# Side-chain replacements in a nanobody against RsfS

The target was the ribosomal silencing factor RsfS from Actinomycetota: MPATEHATRLTLAAARAAADKKAEHLAAIDVSERLGLTDVFLLASGSNDRHVHAIVDAVDEAMHGAGVKRRTREGFADAHWVLVDYGDVVVHVLQNEDREFYSLERLWKDCPAVELPADLTQPDGPKEDEGGGREDAAS

The starting binder was a nanobody (VHH) of 115 residues: QLQLVESGGGLVQAGGSMRLSCAASRNITRSVMGWHRQAPGKQRELVAVIIKSVPLYADSVKGRFTISRDNTKNTVYLQMNSLKVEDTAVYYCAADPYSEQQTYWGQGTQVTVSS

Co-folded model of the target and the binder:
């Protein structure tokens, strides 16, 4: 059966937090028919270890603000693949090359996607698309 | 390729415990490892997966089953406690090596839980 409305709301909160930190390749997978303890895997990518840390920290703050405590976090120190278990939602934040190498979406290809609203994945907003800070290294 | 051999299945009374093992023919450090099961007349379903060192479980087994791995022995385990008749199934080990984009399966081991 599909992910609960509660898990979907948590996923959107986490995705919003990740997007605010310019996370790349946001994707959410409804794994609720496969896994009983977890409804959604949220995947996000960062360009380097500091970017991954910022994404993970922002997600954790958003989940705490939503009243959900982290159950476990693995891989934070080296920041190649950080896995954070919030129960109904498990968040994976990876550096870009690790995202391609691990191909986590493949493992769950038979599961439906959770649609993320376009405003959560839009580029930086009211400035022109060619706005000033775009030259930041992101690789 | 990668071969997986399950062992440890058999007959156990409800409420009992059993530990399954899955031996891999090569290193599994860079693989997502999992256990699936198929009861008679049912589709194969995921029971547990271990991603890095973090285990994730199907709702039906939460709190009763524990997946673990020993990468130095190329072995994955499933500790099953508080077994129920509904846990009766053929249990399959699965490996998803990151680099190969393919799932490898063992031949399965029968677990029968008697009431």
């Amino acid at each position: 059966m599909p992910a609960t409305e509660h898990a979907t709301r948590l996923t959107l909160a986490a995705a919003r937090a990740a997007a605010d930190k310019k996370a790349e390749h946001l994707a959410a997978i409804d794994v609720s028919e496969r896994l009983g303890l977890t409804d959604v895997f949220l995947l996000a990518s960062g360009s380097n270890d500091r970017h991954v840390h910022a994404i993970v920290d922002a997600v954790d703050e958003a989940m705490h603000g939503a009243g959900v405590k982290r159950r476990t976090r693995e891989g934070f120190a080296d920041a190649h693949w950080v896995l954070v278990d919030y129960g109904d939602v498990v968040v994976h934040v990876l550096q870009n090359e690790d995202r391609e190498f691990y191909s986590l979406e493949r493992l769950w290809k038979d599961c439906p996607a959770v649609e993320l609203p376009a405003d959560l994945t839009q580029p930086d907003g009211p400035k022109e698309d060619e706005g000033g800070g775009r030259e930041d290294a992101a690789s | 390729q990668l071969q997986l051999v399950e062992s440890g299945g058999g007959l156990v009374q409800a409420g009992g415990s059993m530990r399954l093992s899955c031996a891999a023919s090569r290193n599994i450090t860079r693989s997502v490892m999992g256990w699936h099961r198929q009861a008679p007349g049912k589709q194969r379903e995921l029971v547990a997966v271990i991603i890095k060192s973090v285990p994730l479980y199907a709702d039906s087994v939460k709190g009763r089953f524990t997946i673990s791995r020993d990468n130095t022995k190329n072995t994955v385990y499933l500790q099953m406690n508080s077994l129920k008749v509904e846990d009766t199934a053929v249990y399959y080990c699965a490996a998803d090596p990151y680099s190969e984009q393919q799932t490898y399966w063992g031949q399965g081991t029968q677990v029968t839980v008697s009431s």

The site included a largely hydrophobic strand surface formed by target Phe41, Trp81 and Leu83, with the acidic Glu74 alongside. The binder's second complementarity-determining region (CDR2) lay across this surface, while CDR3 reached the helical target residues Tyr102 and Arg106.

All structures and binding effects were computed, not measured. Numbering is sequential along each chain and follows no antibody scheme. Each candidate was made from, and compared with, the best design so far, called the parent sequence.

## Candidate 1

This candidate combined p.Val49Lys, p.Val54Leu, p.Leu56Phe and p.Gln101Gly. Binder Val49 had no steady contact, while Val54 touched target Glu74 and Leu83, binder Leu56 lay against target Phe41 and Val90, and binder Gln101 met target Arg106.

Carrying these replacements, the nanobody was predicted to be a weaker binder than the parent sequence. It could not be placed reliably on the target. Crowding in CDR2 was one possible cause, but no single replacement could be blamed.

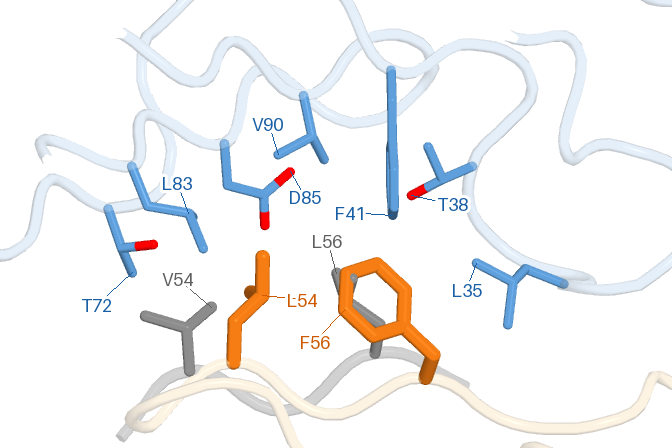
Replacements p.Val54Leu and p.Leu56Phe, with old side chains in gray, new ones in orange, and target residues including Phe41, Leu83 and Val90 in blue. Throughout, dashed lines are the polar contacts of just the one model drawn; the discussion ignores those that don't recur across predictions.

## Candidate 2

Here p.Val49Lys and p.Gln101Gly were joined by p.Pro97Val and p.Tyr98Leu. The backbone of binder Pro97 had hydrogen-bonded to target Arg106, and binder Tyr98 had rested on target Trp81 and Tyr102.

The combination was expected to weaken binding. No dependable pose emerged, so contacts could not explain the loss.

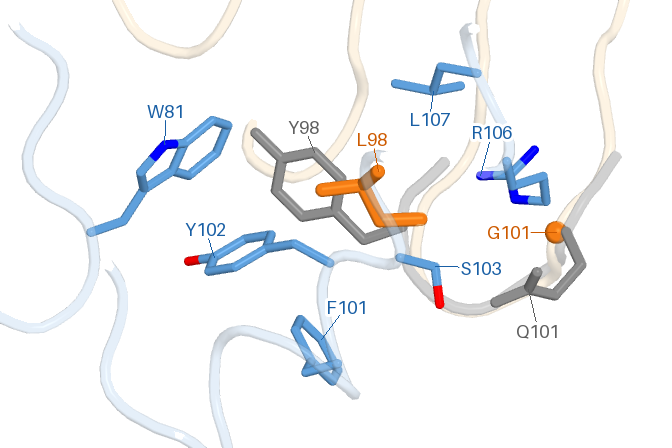
Replacements p.Tyr98Leu and p.Gln101Gly, laid onto the parent pose near target Trp81, Tyr102 and Arg106.

## Candidate 3

The single replacement p.Tyr98Ile removed the aromatic ring that lay against target Trp81 and Tyr102.

Per the model, it probably did not alter affinity. Isoleucine touched the same residues, although the backbone of binder Val54 lost its hydrogen bond to target Glu74. An aliphatic side chain apparently covered this patch about as well as a ring. The parent sequence was retained.

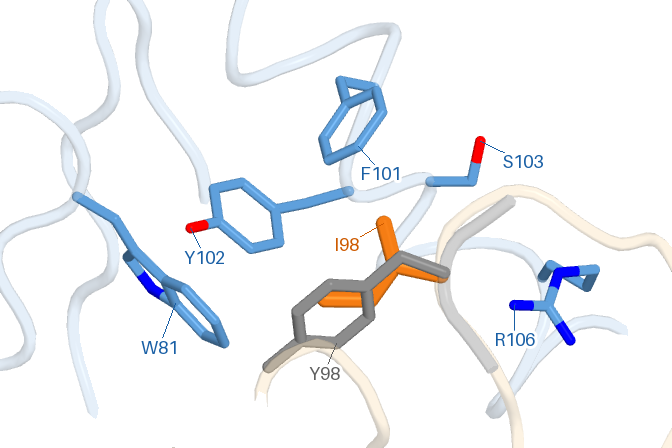
Replacement p.Tyr98Ile beside target Trp81, Phe101 and Tyr102.

## Candidate 4

Replacement p.Ile51Trp enlarged a CDR2 side chain that sat among target Phe41, Trp81 and Leu83.

In summary, the prediction was a setback, and no convincing complex was obtained. Because tryptophan is also hydrophobic, the likely difficulty was shape: its broad, rigid indole may not have fitted the space that held isoleucine.

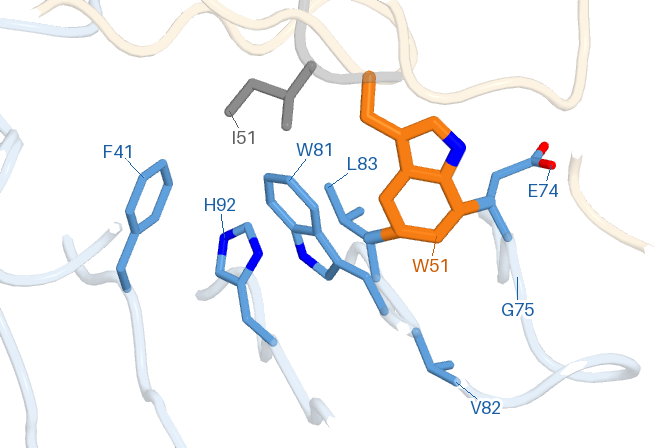
Replacement p.Ile51Trp among target Phe41, Trp81, Leu83 and His92.

## Candidate 5

This candidate carried p.Arg30Trp, p.Val49Arg, p.Asp96Val and p.Pro97Met. In the binder, CDR1 Arg30 had touched target Phe101, Val49 had lacked a steady partner, Asp96 had grazed target Leu107, and the Pro97 backbone had bonded to target Arg106.

Following these replacements, the complex was predicted to be less stable. Its geometry was uncertain and the cause unresolved. The starting design remained the parent sequence.

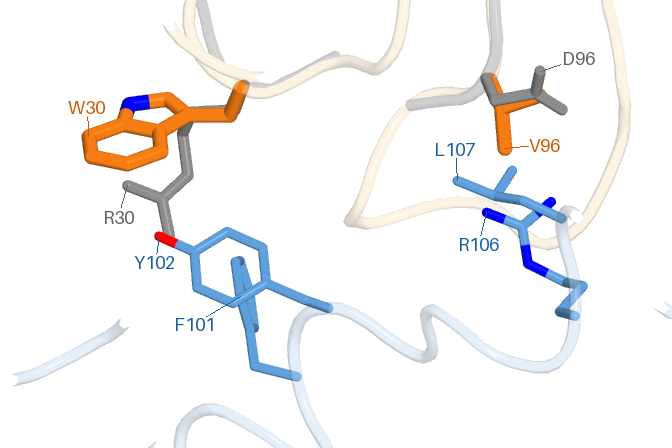
Replacements p.Arg30Trp and p.Asp96Val, laid onto the parent pose near target Phe101, Arg106 and Leu107.

## Candidate 6

Replacements p.Ser53Arg and p.Ser99Arg put arginines into CDR2 and CDR3. Binder Ser53 had hydrogen-bonded to target Glu74 through backbone and side chain, whereas binder Ser99 had made no lasting contact.

Carrying both, the nanobody was predicted to be a far stronger binder, and it became the parent sequence. Binder Arg53 formed a salt bridge with target Glu74, and binder Arg99 lay against target Phe101, with a hydrogen bond between their backbones.

The pose also shifted. Binder Ile51 reached target His92 and binder Gln101 bonded to the backbone of target Glu100, while binder Arg30, Leu46 and Val54 lost contacts. Charge pairing, CDR3 anchoring and the new pose could each have contributed.

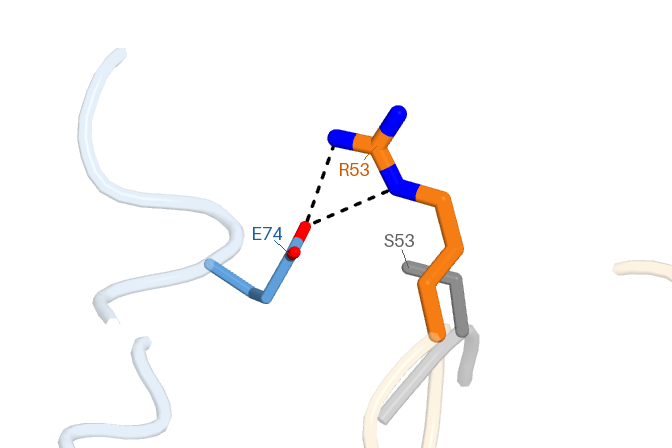
Replacement p.Ser53Arg beside target Glu74.

## Candidate 7

This candidate combined p.Arg53Ser, p.Val54Ile, p.Leu56Asp and p.Arg99His. The arginines had engaged target Glu74 and Phe101, binder Val54 had touched target Leu83, and binder Leu56 had touched target Leu35 and Phe41.

The set was expected to improve binding and was carried forward. Binder Ser53 regained its hydrogen bonds to target Glu74, binder Ile54 met target Thr72, Leu83 and Asp85, and binder His99 only brushed target Phe101. Binder Asp56 hydrogen-bonded to the target loop backbone at Gly36, Leu37 and Thr38, and to the Thr38 side chain.

A carboxylate is well suited to accepting hydrogen bonds from backbone amides and a hydroxyl. This network was a plausible source of the gain, although p.Leu56Asp was never tested alone.

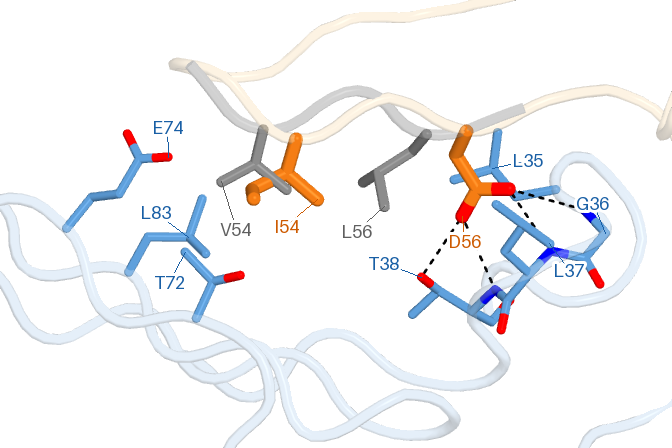
Replacements p.Leu56Asp and p.Val54Ile with target Leu35 to Thr38, Thr72 and Leu83.

## Candidate 8

Replacement p.Val32Ala shortened a CDR1 side chain that touched target Tyr102 and Leu107.

Per the model, it probably lowered affinity greatly. Alanine made no steady contact, binder Val49 parted from target Leu35, and binder Tyr98 lost a hydrogen bond to target Asp98. Valine's methyl groups seemed to fill a hydrophobic gap and help seat the wider interface.

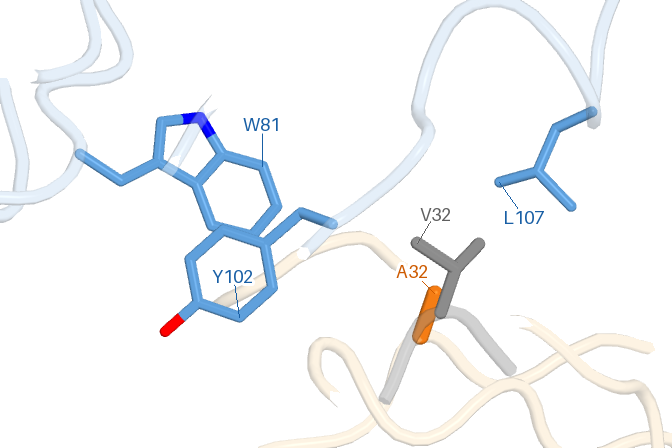
Replacement p.Val32Ala near target Trp81, Tyr102 and Leu107.

## Candidate 9

Replacement p.Ile54Val restored the starting residue where isoleucine had touched target Thr72, Leu83 and Asp85.

In summary, the prediction was an improvement, and this candidate became the parent sequence. Valine touched only target Leu83. Elsewhere, binder Leu46 gained contact with target Arg34, while binder Val32 and Tyr98 lost packing against target Tyr102 and Asp98, respectively. The nanobody may have settled more comfortably, but the contacts gave no clear explanation.

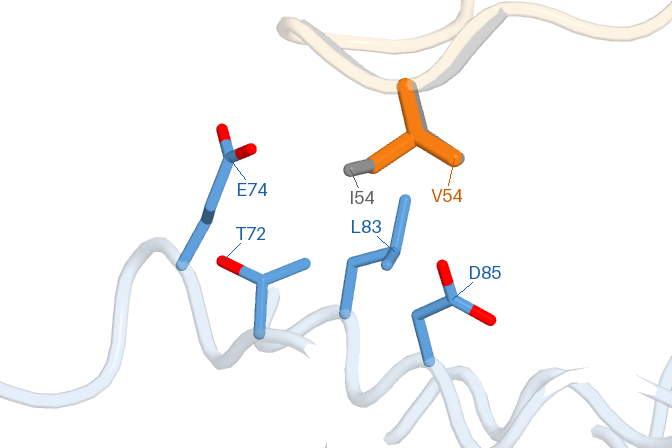
Replacement p.Ile54Val with target Thr72, Glu74, Leu83 and Asp85.

## Candidate 10

Replacement p.Val54His put a polar ring where valine had rested on target Leu83.

Following this change, the modelled complex was about equally stable, and the parent sequence was kept. Histidine still touched target Leu83 and added a hydrogen bond to target Asp85, while binder Leu46 left target Arg34. The new bond may merely have offset that loss or the cost of stripping water from polar groups.

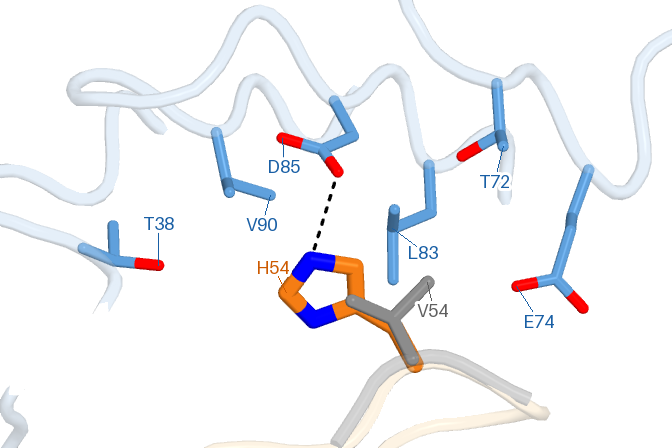
Replacement p.Val54His near target Thr72, Leu83 and Asp85.

## Candidate 11

Replacement p.Ala58Gln lengthened a CDR2 residue that had only fleeting contact with target Arg34.

Carrying it, the nanobody was predicted to bind much like the parent sequence, which was retained. Glutamine merely skimmed target Arg34 and Gly36, suggesting a position too peripheral for the longer side chain to matter.

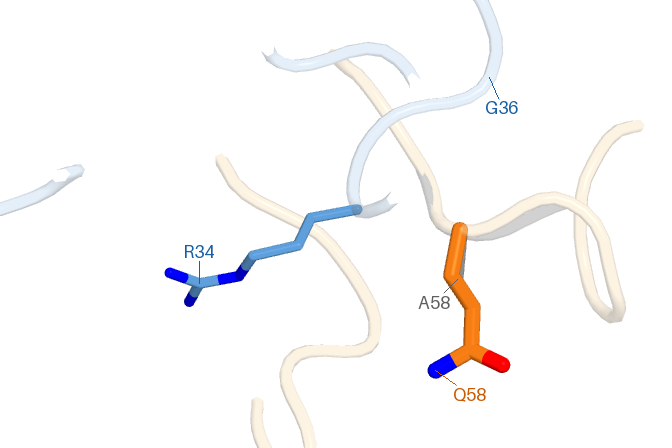
Replacement p.Ala58Gln beside target Arg34 and Gly36.

## Candidate 12

Replacement p.Ile51Asp introduced a charge where isoleucine had contacted target Phe41, Trp81 and Leu83.

It was expected to weaken binding severely, and no reliable pose was found. A carboxylate here would probably give up both hydrophobic packing and its own hydration, with few polar partners in return.

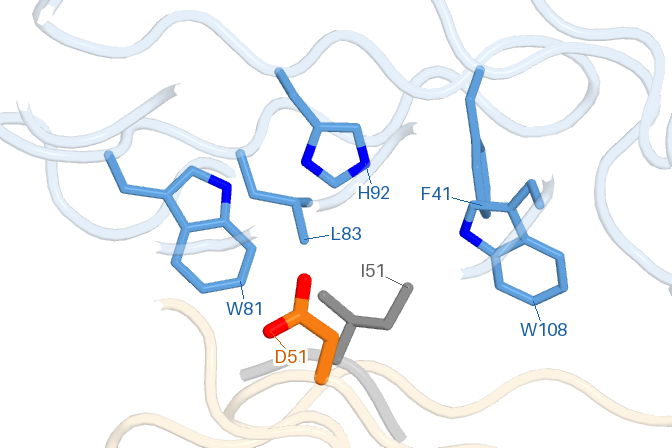
Replacement p.Ile51Asp, laid onto the parent pose among target Phe41, Trp81 and Leu83.

## Candidate 13

Replacement p.Ile51Trp was repeated in the current parent sequence, where isoleucine still met target Phe41, Trp81 and Leu83.

Per the model, it probably lowered affinity by a large margin, again without a trustworthy pose. Together with candidates 4 and 12, this suggested that the patch required both nonpolar character and a suitable size.

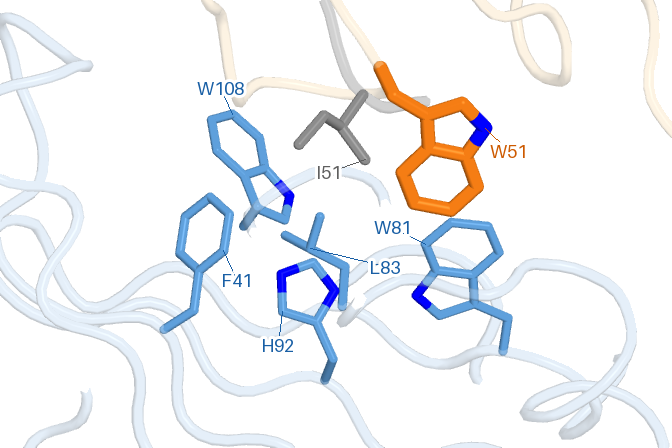
Replacement p.Ile51Trp with target Phe41, Trp81, Leu83 and Trp108.

## Candidate 14

Here p.Ile51Asp was paired with p.Thr103Tyr. Binder Ile51 had occupied the hydrophobic strand patch, and binder Thr103 in CDR3 had lightly touched target Arg106 and Leu107.

In summary, the prediction was a major setback, with no well-defined complex. The aspartate had sufficed for a large loss in candidate 12, and the tyrosine evidently did not rescue it.

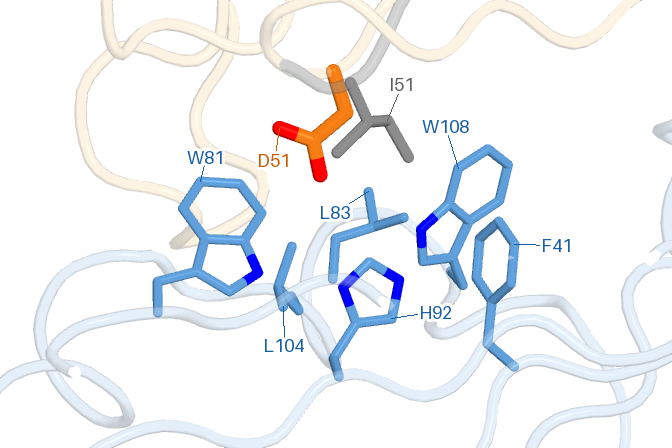
Replacement p.Ile51Asp, laid onto the parent pose near target Phe41, Trp81, Leu83 and Leu104.

## Candidate 15

Replacement p.Tyr98Leu removed a side chain that now hydrogen-bonded to target Asp98 and lay against target Phe101 and Tyr102.

Following it, the complex was computed to be about equally stable, and tyrosine was kept. Leucine instead touched target Trp81 and Leu104. The backbone of binder Glu100 gained a hydrogen bond to target Ser103, while binder His99 lost its packing against target Phe101. As in candidate 3, aliphatic packing seemed an adequate substitute.

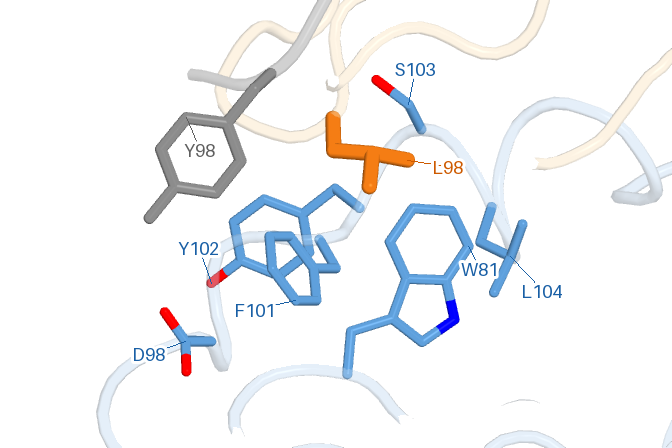
Replacement p.Tyr98Leu among target Trp81, Asp98, Phe101, Tyr102 and Leu104.

## Candidate 16

This candidate combined p.Lys52Arg and p.Gln101Thr. Binder Lys52 in CDR2 had lain along target Glu74, Trp81 and Leu83 and bonded to the Trp81 backbone. Binder Gln101 had hydrogen-bonded to target Ser103 and the backbone of target Glu100.

Carrying the pair, the nanobody was predicted to be a weaker binder than the parent sequence. Arginine preserved lysine's contacts, but threonine exchanged glutamine's bonds for one from its backbone to target Arg106. Its shorter reach may have mattered, although neither replacement was isolated.

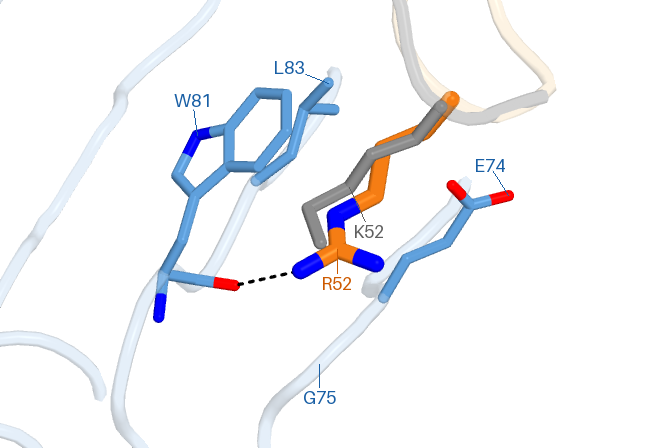
Replacement p.Lys52Arg beside target Glu74, Trp81 and Leu83.

## Candidate 17

Here p.Lys52Arg came with p.Thr103Glu. The lysine had contacted target Glu74, Trp81 and Leu83, and the threonine had grazed target Arg106 and Leu107.

The pair was expected to weaken binding greatly. Binder Arg52 no longer touched target Glu74, and binder Glu103 found no steady partner. Binder Tyr98 lost its packing against target Phe101 and Tyr102, as did binder His99 against target Phe101. CDR3 had probably loosened, but the effect could not be assigned to either replacement.

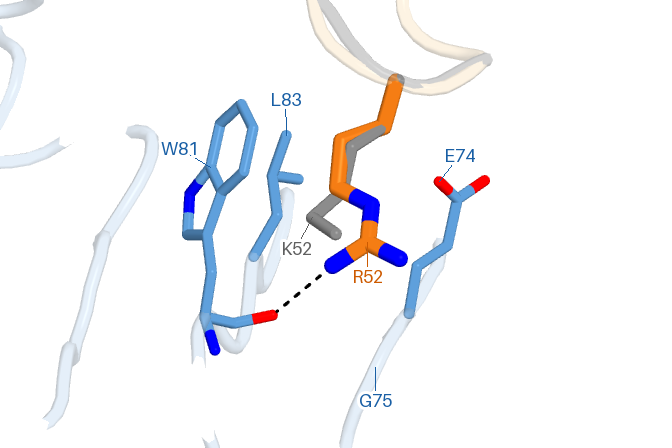
Replacement p.Lys52Arg with target Glu74, Gly75, Trp81 and Leu83.

## The resulting design

Candidate 9 was the best design overall: QLQLVESGGGLVQAGGSMRLSCAASRNITRSVMGWHRQAPGKQRELVAVIIKSVPDYADSVKGRFTISRDNTKNTVYLQMNSLKVEDTAVYYCAADPYHEQQTYWGQGTQVTVSS

It differed from the start only by p.Leu56Asp and p.Ser99His, yet was predicted to bind far better, with a confidently modelled interface.

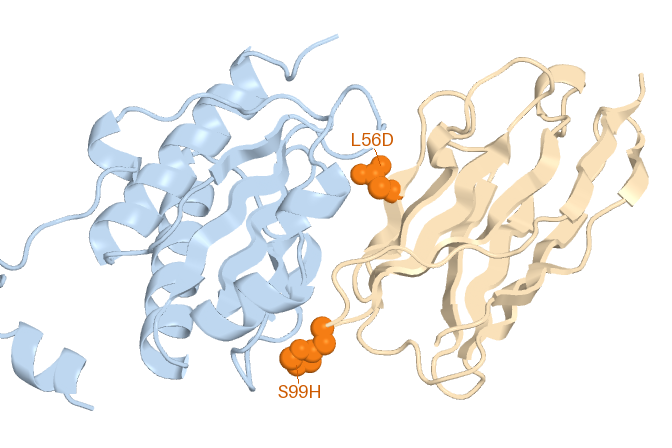
The whole final complex, with the target in pale blue, the binder in pale orange and the side chains that differ from the start as orange spheres.

## What RsfS wanted from a binder

The predictions favored branched hydrophobic side chains at two binder positions: Ile51 against target Phe41, Trp81 and Leu83, and Val32 against target Leu107. Polar contacts surrounded them, though their separate contributions were not established. Binder Asp56 held the target loop from Gly36 to Thr38, and binder Lys52 and Ser53 engaged target Trp81 and Glu74. In CDR3, binder Asp96 paired with target Arg106, while binder His99 and Gln101 bonded to the target backbone at Phe101 and Glu100, respectively.

Other positions allowed more choice. Binder position 98 accepted tyrosine, isoleucine or leucine, and position 54 did about as well with histidine as with valine, but less well with isoleucine. The predictions argued against aspartate or tryptophan at binder position 51, against trimming binder Val32 to alanine, and, less decisively, against combinations that disturbed the hold of CDR3 around target Phe101.